Minibinder design against a Rhodothermus PAS fold-3 protein

The target is a PAS fold-3 domain-containing protein from Rhodothermus, and the sequence used here may be one domain of it. The site spans several strands and the neighbouring loops and helices, where leucines lie among arginines and other polar residues.

Target sequence: MPMEIIKPKSASSIRKRFQQQETLDPRLPMLLLNADSDIQHITPAARMLLEYPDRQPLDPCFFTHVHSRNLQQVWHDLAAMTRQRKQQASWLLRLRTGRGHWRWFQVRARNLLAEQGGILLLLQPLQQA

Starting design, a helical minibinder of 63 residues: SSAEVLIIFAALFGNDEIIELFRRVASANASVEDLQELYIILMDGKSSKEEIKSRLKKILEKN

Structure prediction before any mutation:
């Protein structure tokens, strides 16, 4: 008795199609980068931590915000996500804020390029005490 | 909706029970703290399916 196998991709596609718009929870400090490492989405919580409140413009190139001493590691890992399907990375790095100073973050990245067309970042500021 | 990324993570497990638990958490109006901890666990990618299930159920018991 032949059985026609329905690919798991079509079930996953149905679930994605049920979600009409892609949004990130505004209360969580997240960025979504595209394959060129440009910021496609930034949540209000992330804007607050990066000191770009409301609609203050920020450079969409993620690397421009990364301190030069951290830049090579970040570039390496993000390039590996796009070219070698690396799934996750985590960095302790300095990001330049909209007020012009450096702030330390634990930054986690998860490769969702196949699923969402982007790389999800979660920002966790370090306690300054 | 804000739940779309959680559903994408759920689909990666390929398990109907886990998918349903994620859907229920997305509908449960869970606290920011619980959601942030869940995302940290998911993004680290080191937790077992059983640990994820247990965490989801704990969130649901609160809500």
């Amino acid at each position: 008795m032949p059985m026609e196998i329905i690919k798991p991709k079509s079930a996953s596609s149905i679930r994605k199609r049920f979600q009409q718009q892609e949004t990130l929870d505004p209360r969580l400090p997240m960025l979504l980068l595209n394959a060129d490492s440009d910021i496609q989405h930034i949540t209000p919580a992330a804007r607050m931590l990066l000191e770009y409140p409301d609609r203050q413009p920020l450079d969409p190139c993620f690397f421009t915000h990364v301190h030069s001493r951290n830049l090579q590691q970040v570039w390496h890992d993000l390039a590996a996500m796009t070219r070698q399907r690396k799934q996750q990375a985590s960095w302790l790095l300095r990001l330049r804020t909209g007020r012009g100073h450096w702030r330390w973050f634990q930054v986690r990245a998860r490769n969702l390029l196949a699923e969402q067309g982007g790389i999800l970042l979660l920002l966790q500021p370090l306690q300054q005490a | 909706s804000s739940a779309e990324v959680l559903i994408i993570f759920a689909a990666l497990f390929g398990n109907d029970e886990i998918i349903e638990l994620f859907r229920r958490v997305a509908s449960a109006n869970a606290s920011v703290e619980d959601l942030q901890e869940l995302y940290i666990i998911l993004m680290d990618g080191k937790s077992s399916k059983e640990e994820i299930k247990s965490r989801l159920k704990k969130i649901l018991e609160k809500n």

All structures and outcomes here are computed predictions, so real binding may differ. Each trial mutates the working design, meaning the best binder so far, and is compared with it. Mutations are always in the binder and carry forward only where stated.

Trial 1. V5→I and Q36→Y alter a valine in binder helix 1 that rests on target L24 and a glutamine in helix 3 that grazes target L28 and P29. In this model, the pair appears to leave the binder better at binding the target, and both carry forward. Binder I5 adds target T23 and Q116, while binder Y36 lies against target L28, P29, L122 and Q124 and hydrogen-bonds to the backbone of target L123. Both probably bury more surface, though their contributions cannot be separated.

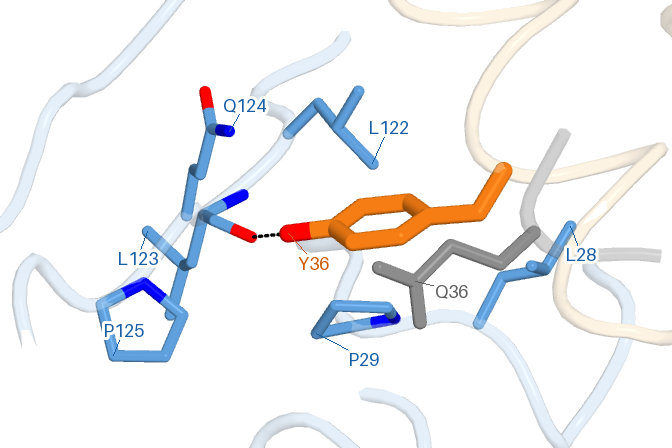
Q36→Y, with the old side chain in gray, the new one in orange and target residues including L28, P29, L122 and Q124 in blue. In every panel, a dashed line is a polar contact in that particular model; the text follows the consensus of the predictions, so the two can differ.

Trial 2. V32→L, M43→V and D44→H all fall in helix 3. The valine touches target R27, the methionine spans target R108 to R110 and L120 to L122, and the aspartate has a salt bridge to target R108 and a backbone hydrogen bond to target Q88. Predicted binding goes down sharply. The variant cannot be placed reliably on the target; a shorter side chain at 43 and the lost charge at 44 are plausible causes.

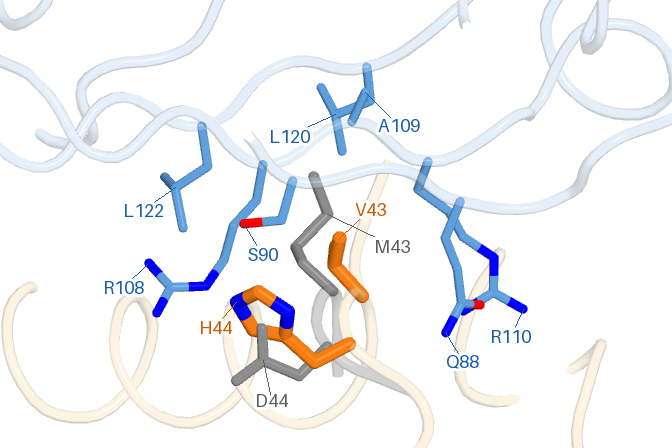
M43→V and D44→H laid onto the earlier design's pose, near target Q88, R108, R110 and L120.

Trial 3. Y39→F and E61→A change a tyrosine lying on target L28 and M30 and a helix 4 glutamate with no persistent target contact. Scored against the target, the variant shows essentially no change in predicted affinity. Binder F39 keeps both contacts, suggesting that the ring does the packing and the hydroxyl is dispensable.

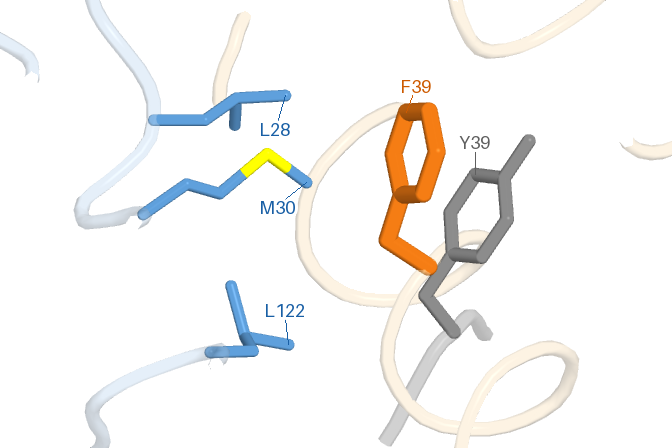
Y39→F beside target L28, M30 and L122.

Trial 4. F9→L, L12→E and R55→E replace a phenylalanine against target R110, a leucine brushing target R110 and E115, and a helix 4 arginine with no regular target partner. Benchmarked against the working design, the variant ranks about equally for predicted binding. Binder L9 still meets target R110 and binder E12 forms a salt bridge with it, but binder M43 loses its packing against target R110 and L121. These effects may cancel.

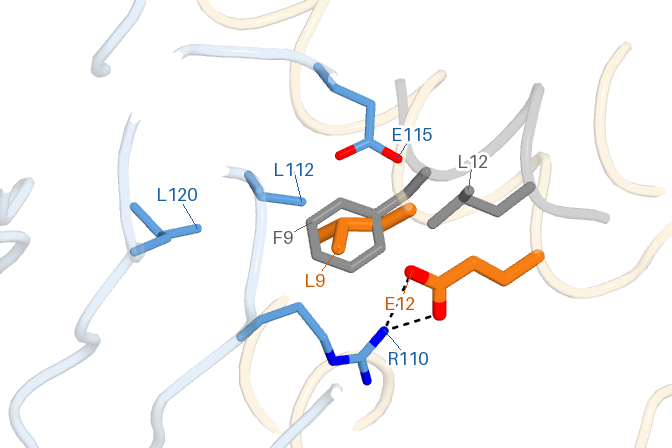
F9→L and L12→E with target R110, L112, E115 and L120.

Trial 5. F9→L, A11→K and A30→V change the phenylalanine on target R110, a helix 1 alanine without a lasting target contact, and a loop alanine skimming target R27. When they are introduced, the modelled complex is tighter, and all three carry forward. Binder L9 touches target R110 and L112, and binder M43 gains a backbone hydrogen bond to target R110; contacts at binder positions 11 and 30 are unchanged. Leucine may fit better here, but it brings no net gain in trial 4, so it cannot take sole credit.

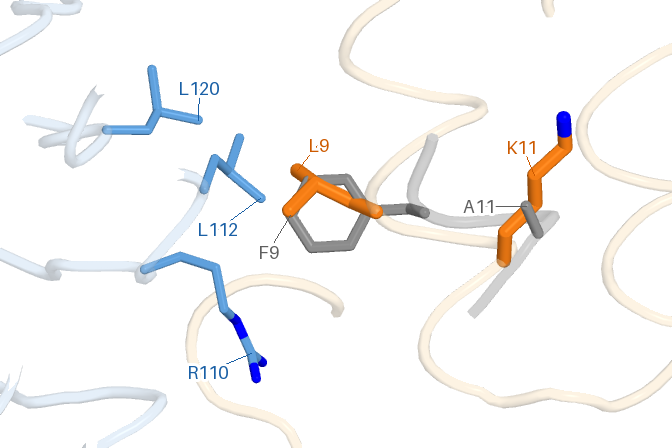
F9→L and A11→K with target R110, L112 and L120.

Trial 6. L9→I, L35→F and M43→V replace the leucine on target R110 and L112, a helix 3 leucine grazing target D25, R27 and L28, and the methionine across the target's strands. In this model, they appear to leave the binder far worse at binding. No dependable bound arrangement emerges. M43→V is shared with trial 2, and short, branched valine probably cannot match methionine's reach, though neither trial isolates it.

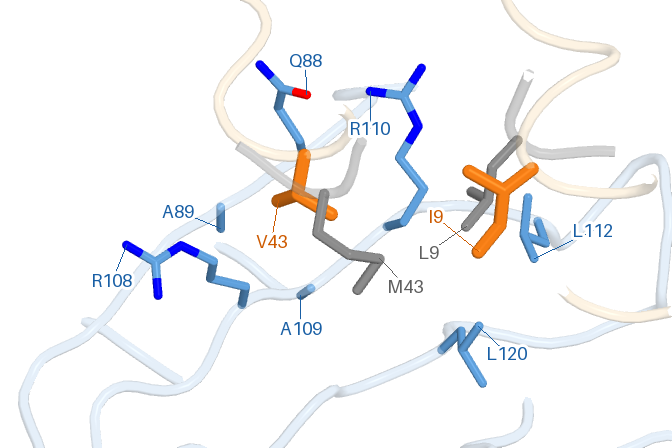
M43→V and L9→I near target R108, A109, R110, L112 and L120.

Trial 7. S2→H changes a loop serine that touches target D25 and shares a backbone hydrogen bond with target E22, while Y36→M replaces the tyrosine over target L28, P29, L122 and Q124. Predicted binding stays roughly put. Binder H2 meets target D25 and P26, and binder M36 keeps the tyrosine's packing partners without its hydrogen bond to target L123. Covering this patch seems to matter more than that bond.

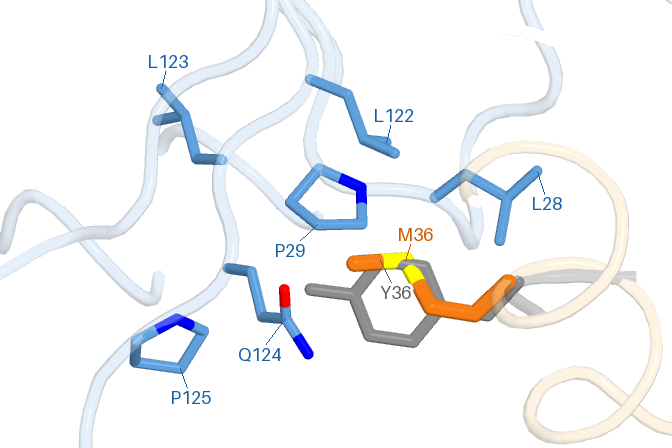
Y36→M among target L28, P29, L122, L123 and Q124.

Trial 8. E4→K, L35→I and L42→F alter a helix 1 glutamate on target T23, the leucine grazing target D25, R27 and L28, and a helix 3 leucine whose backbone bonds to target R110. The variant scores a large loss in predicted affinity. The new residues keep the old contacts, but binder M43 loses its hydrogen bond to target R110 and its contact with target L121. These modest shifts do not readily explain so large a drop.

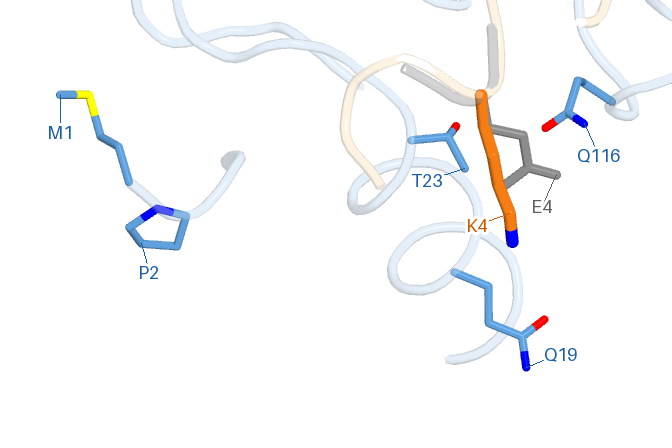
E4→K near target Q19, T23 and Q116.

Trial 9. F13→Y and L35→M change a helix 1 phenylalanine with no stable target contact and the leucine that only skims target D25, R27 and L28. Against the working design, the variant ranks higher for predicted binding, and both mutations carry forward. Binder M35 settles onto target L28, binder E4 gains a hydrogen bond to target Q116, and the backbone of binder V30 gains one to target R27. Flexible methionine probably reaches the target leucine more easily, although binder Y13, still without a partner, could help indirectly.

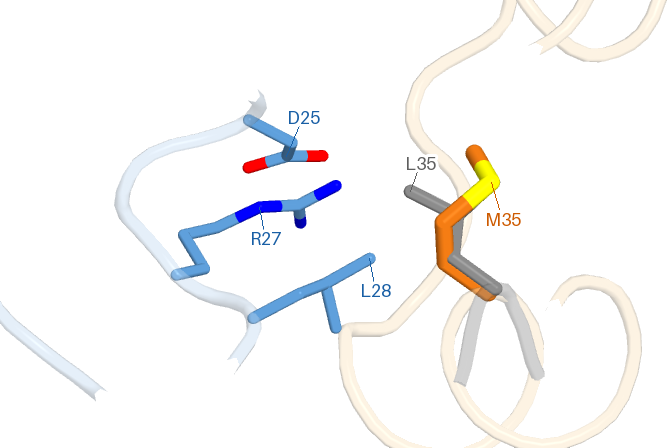
L35→M beside target D25, R27 and L28.

Trial 10. I5→F and D44→Y replace the isoleucine among target T23, L24, L112 and Q116 and the aspartate paired with target R108. With both introduced, the modelled complex is much weaker. Binder F5 adds target L32, but binder Y44 keeps only the backbone bond to target Q88. Hydrogen bonds from binder L42 and M43 to target R110, and from binder E4 to target Q116, also disappear. Losing the salt bridge may loosen this end of helix 3.

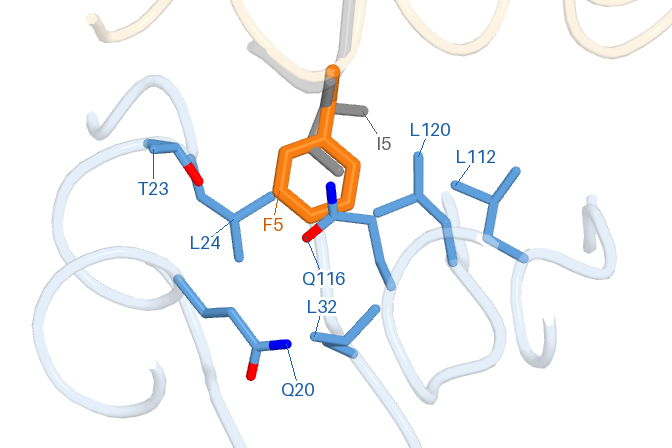
I5→F among target T23, L24, L32, L112 and Q116.

Trial 11. S2→L and D44→Q change the serine beside target E22 and D25 and the aspartate at target Q88 and R108. In this model, the binder appears much worse at binding, and its position on the target is uncertain. Neutral glutamine cannot form the salt bridge, which is a likely factor, though the leucine may also contribute.

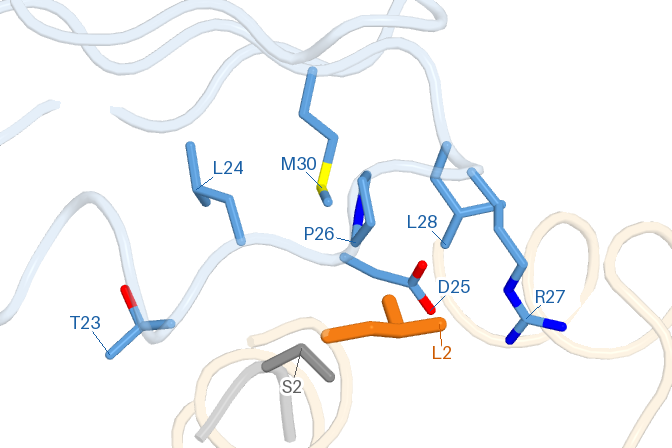
S2→L laid onto the earlier design's pose, near target T23, L24, D25 and P26.

Trial 12. Y39→L and D44→P replace the ring on target L28 and M30 and the aspartate facing target R108. Computed binding falls steeply. Binder L39 trades target M30 for L122, binder P44 has no salt bridge, and binder I40 loses target R108. The hydrogen bonds gained in trial 9 also go. Besides removing the charge, proline may distort the helix.

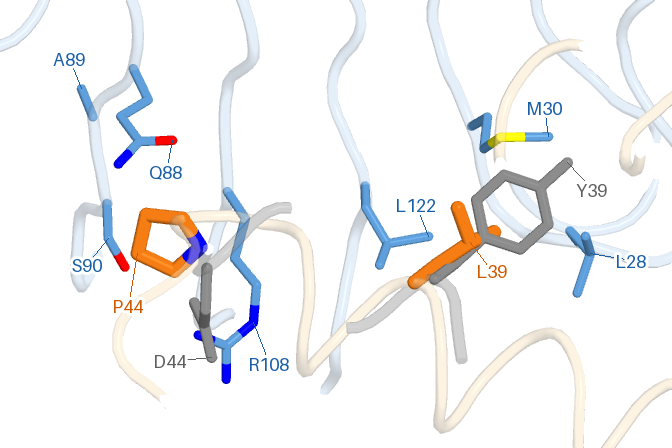
D44→P and Y39→L with target L28, M30, Q88, R108 and L122.

Trial 13. L9→D, Y36→R and D44→S alter the leucine on target R110 and L112, the tyrosine on the patch around target L28 and L122, and the aspartate at target R108. Scored against the target, the variant shows a large loss in expected affinity, with no trustworthy placement. Putting charges at two packing positions while removing a salt bridge probably harms several parts of the interface.

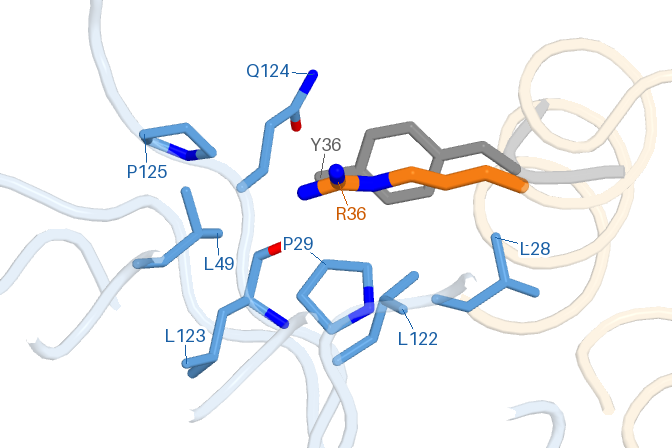
Y36→R laid onto the earlier design's pose, near target L28, P29, L122 and Q124.

Trial 14. I5→Y and L9→M change the isoleucine touching target T23, L24, L112 and Q116 and the leucine touching target R110 and L112. The variant ranks about level with the working design for predicted binding. Binder Y5 exchanges target Q116 for L32 and L120, and binder M9 exchanges target R110 for L120. The new packing may offset losses that include the hydrogen bond from binder M43 to target R110. Since a ring fits at position 5, bulk there is unlikely to explain trial 10 alone.

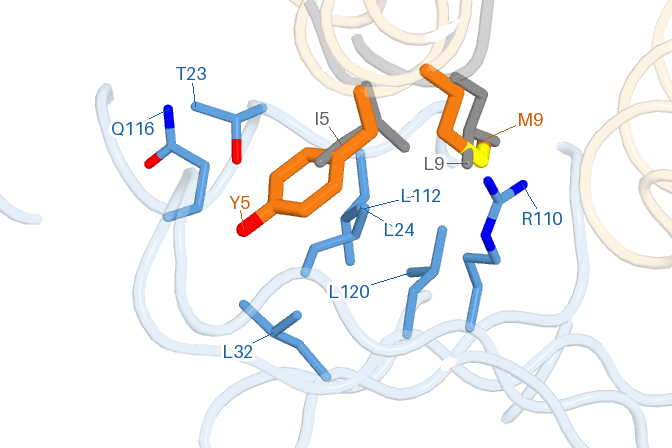
I5→Y and L9→M with target L24, L32, R110, L112 and L120.

Trial 15. E4→P, I5→L and D44→E replace the glutamate on target T23 and Q116, the isoleucine among target T23, L24, L112 and Q116, and the aspartate at target R108. When they are introduced, the predicted complex is far weaker. Binder E44 keeps the aspartate's contacts, salt bridge included, but binder P4 loses the bond to target Q116 and binder L5 touches only target T23 and L120. The damage may therefore lie in helix 1, although a cost from the longer acid cannot be excluded.

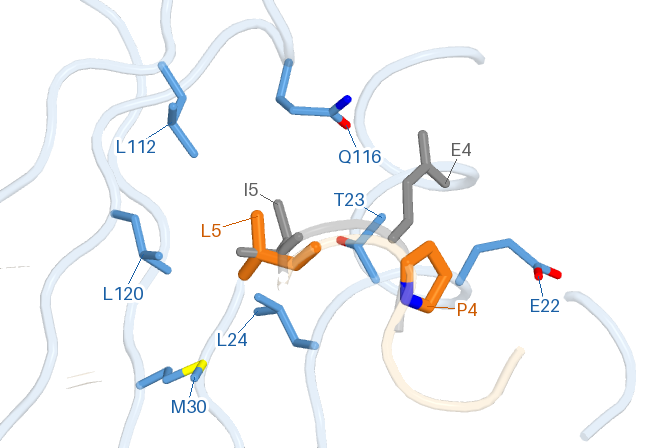
I5→L and E4→P near target T23, L24, L112, Q116 and L120.

Trial 16. E4→A, L9→F and M35→R change the glutamate bonded to target Q116, the leucine on target R110 and L112, and the methionine on target L28. In this model, they appear to leave a much poorer binder. Binder R35 forms a salt bridge with target D25 but leaves target L28, binder A4 loses target Q116, and binder F9 loses target L112. Backbone bonds from binder V30 and M43 also vanish. The new charge pair apparently cannot make up for these losses.

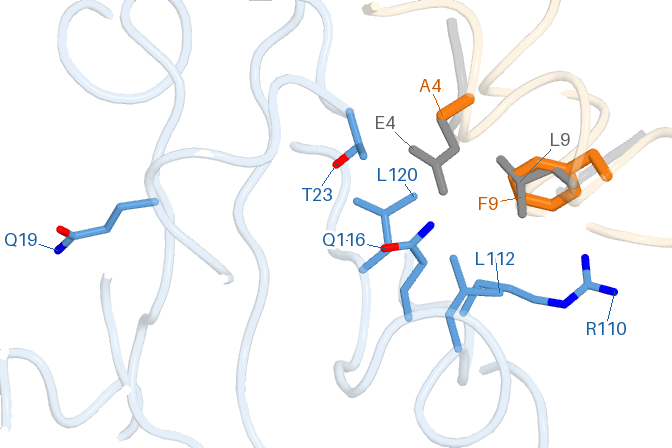
L9→F and E4→A with target T23, R110, L112 and Q116.

Trial 17. L12→G, Y39→I and I40→K replace a leucine on target R110, the tyrosine on target L28 and M30, and an isoleucine on target R108. Predicted binding drops a long way. Binder G12 makes no lasting contact, binder I39 touches only target L122, and binder K40 lies against target R108 and L122. Lost packing, a helix-weakening glycine and a positive charge beside an arginine could each contribute.

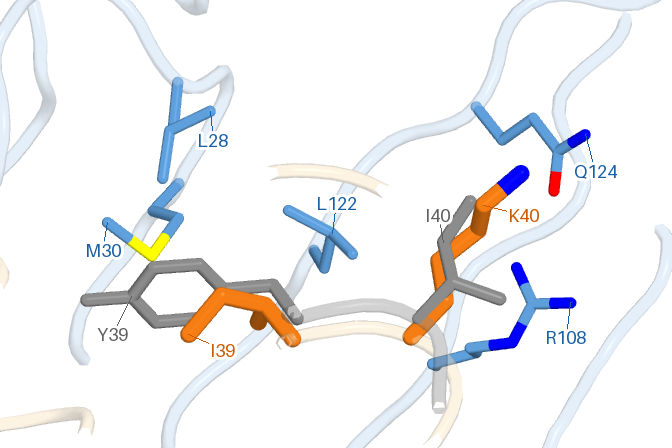
I40→K and Y39→I with target L28, M30, R108 and L122.

The best design overall comes from trial 9 and carries V5→I, F9→L, A11→K, F13→Y, A30→V, L35→M and Q36→Y. It ranks far above the starting design for predicted binding, and its interface is modelled with confidence.

Final sequence: SSAEILIILAKLYGNDEIIELFRRVASANVSVEDMYELYIILMDGKSSKEEIKSRLKKILEKN

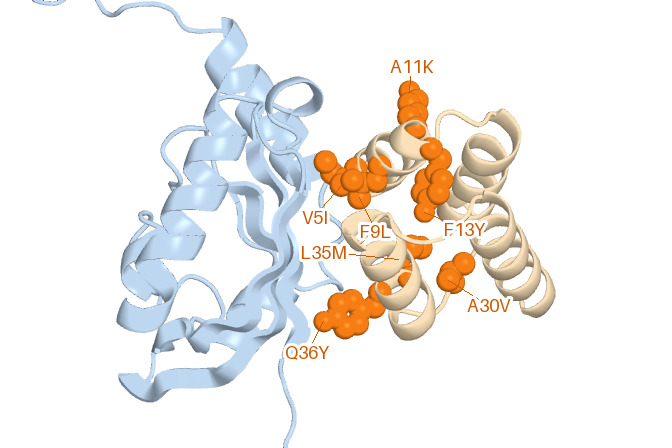
The final complex, with the target in pale blue, the binder in pale orange and side chains that differ from the start as orange spheres.

The predictions favor a binder whose helix 3 covers the target's nonpolar loop and strand residues with long or aromatic side chains. That means methionine at 35 against target L28, tyrosine or methionine at 36, tyrosine or phenylalanine at 39, and methionine at 43 across the strands. They also favor isoleucine at 40 and aspartate at 44, both facing target R108. Every variant that replaces binder M43 or D44 fares far worse, though each carries other mutations too.

On helix 1, the predictions favor isoleucine at 5 and leucine at 9, both reaching target L112, with tyrosine and methionine as a comparable pair. They also favor keeping glutamate at 4 for its hydrogen bond to target Q116. The changes to avoid, all judged from combined mutations, are shortening binder M43, replacing binder D44, removing the ring at 39, putting proline or glycine in the interface helices, and placing charges at packing positions 9, 35, 36 and 40.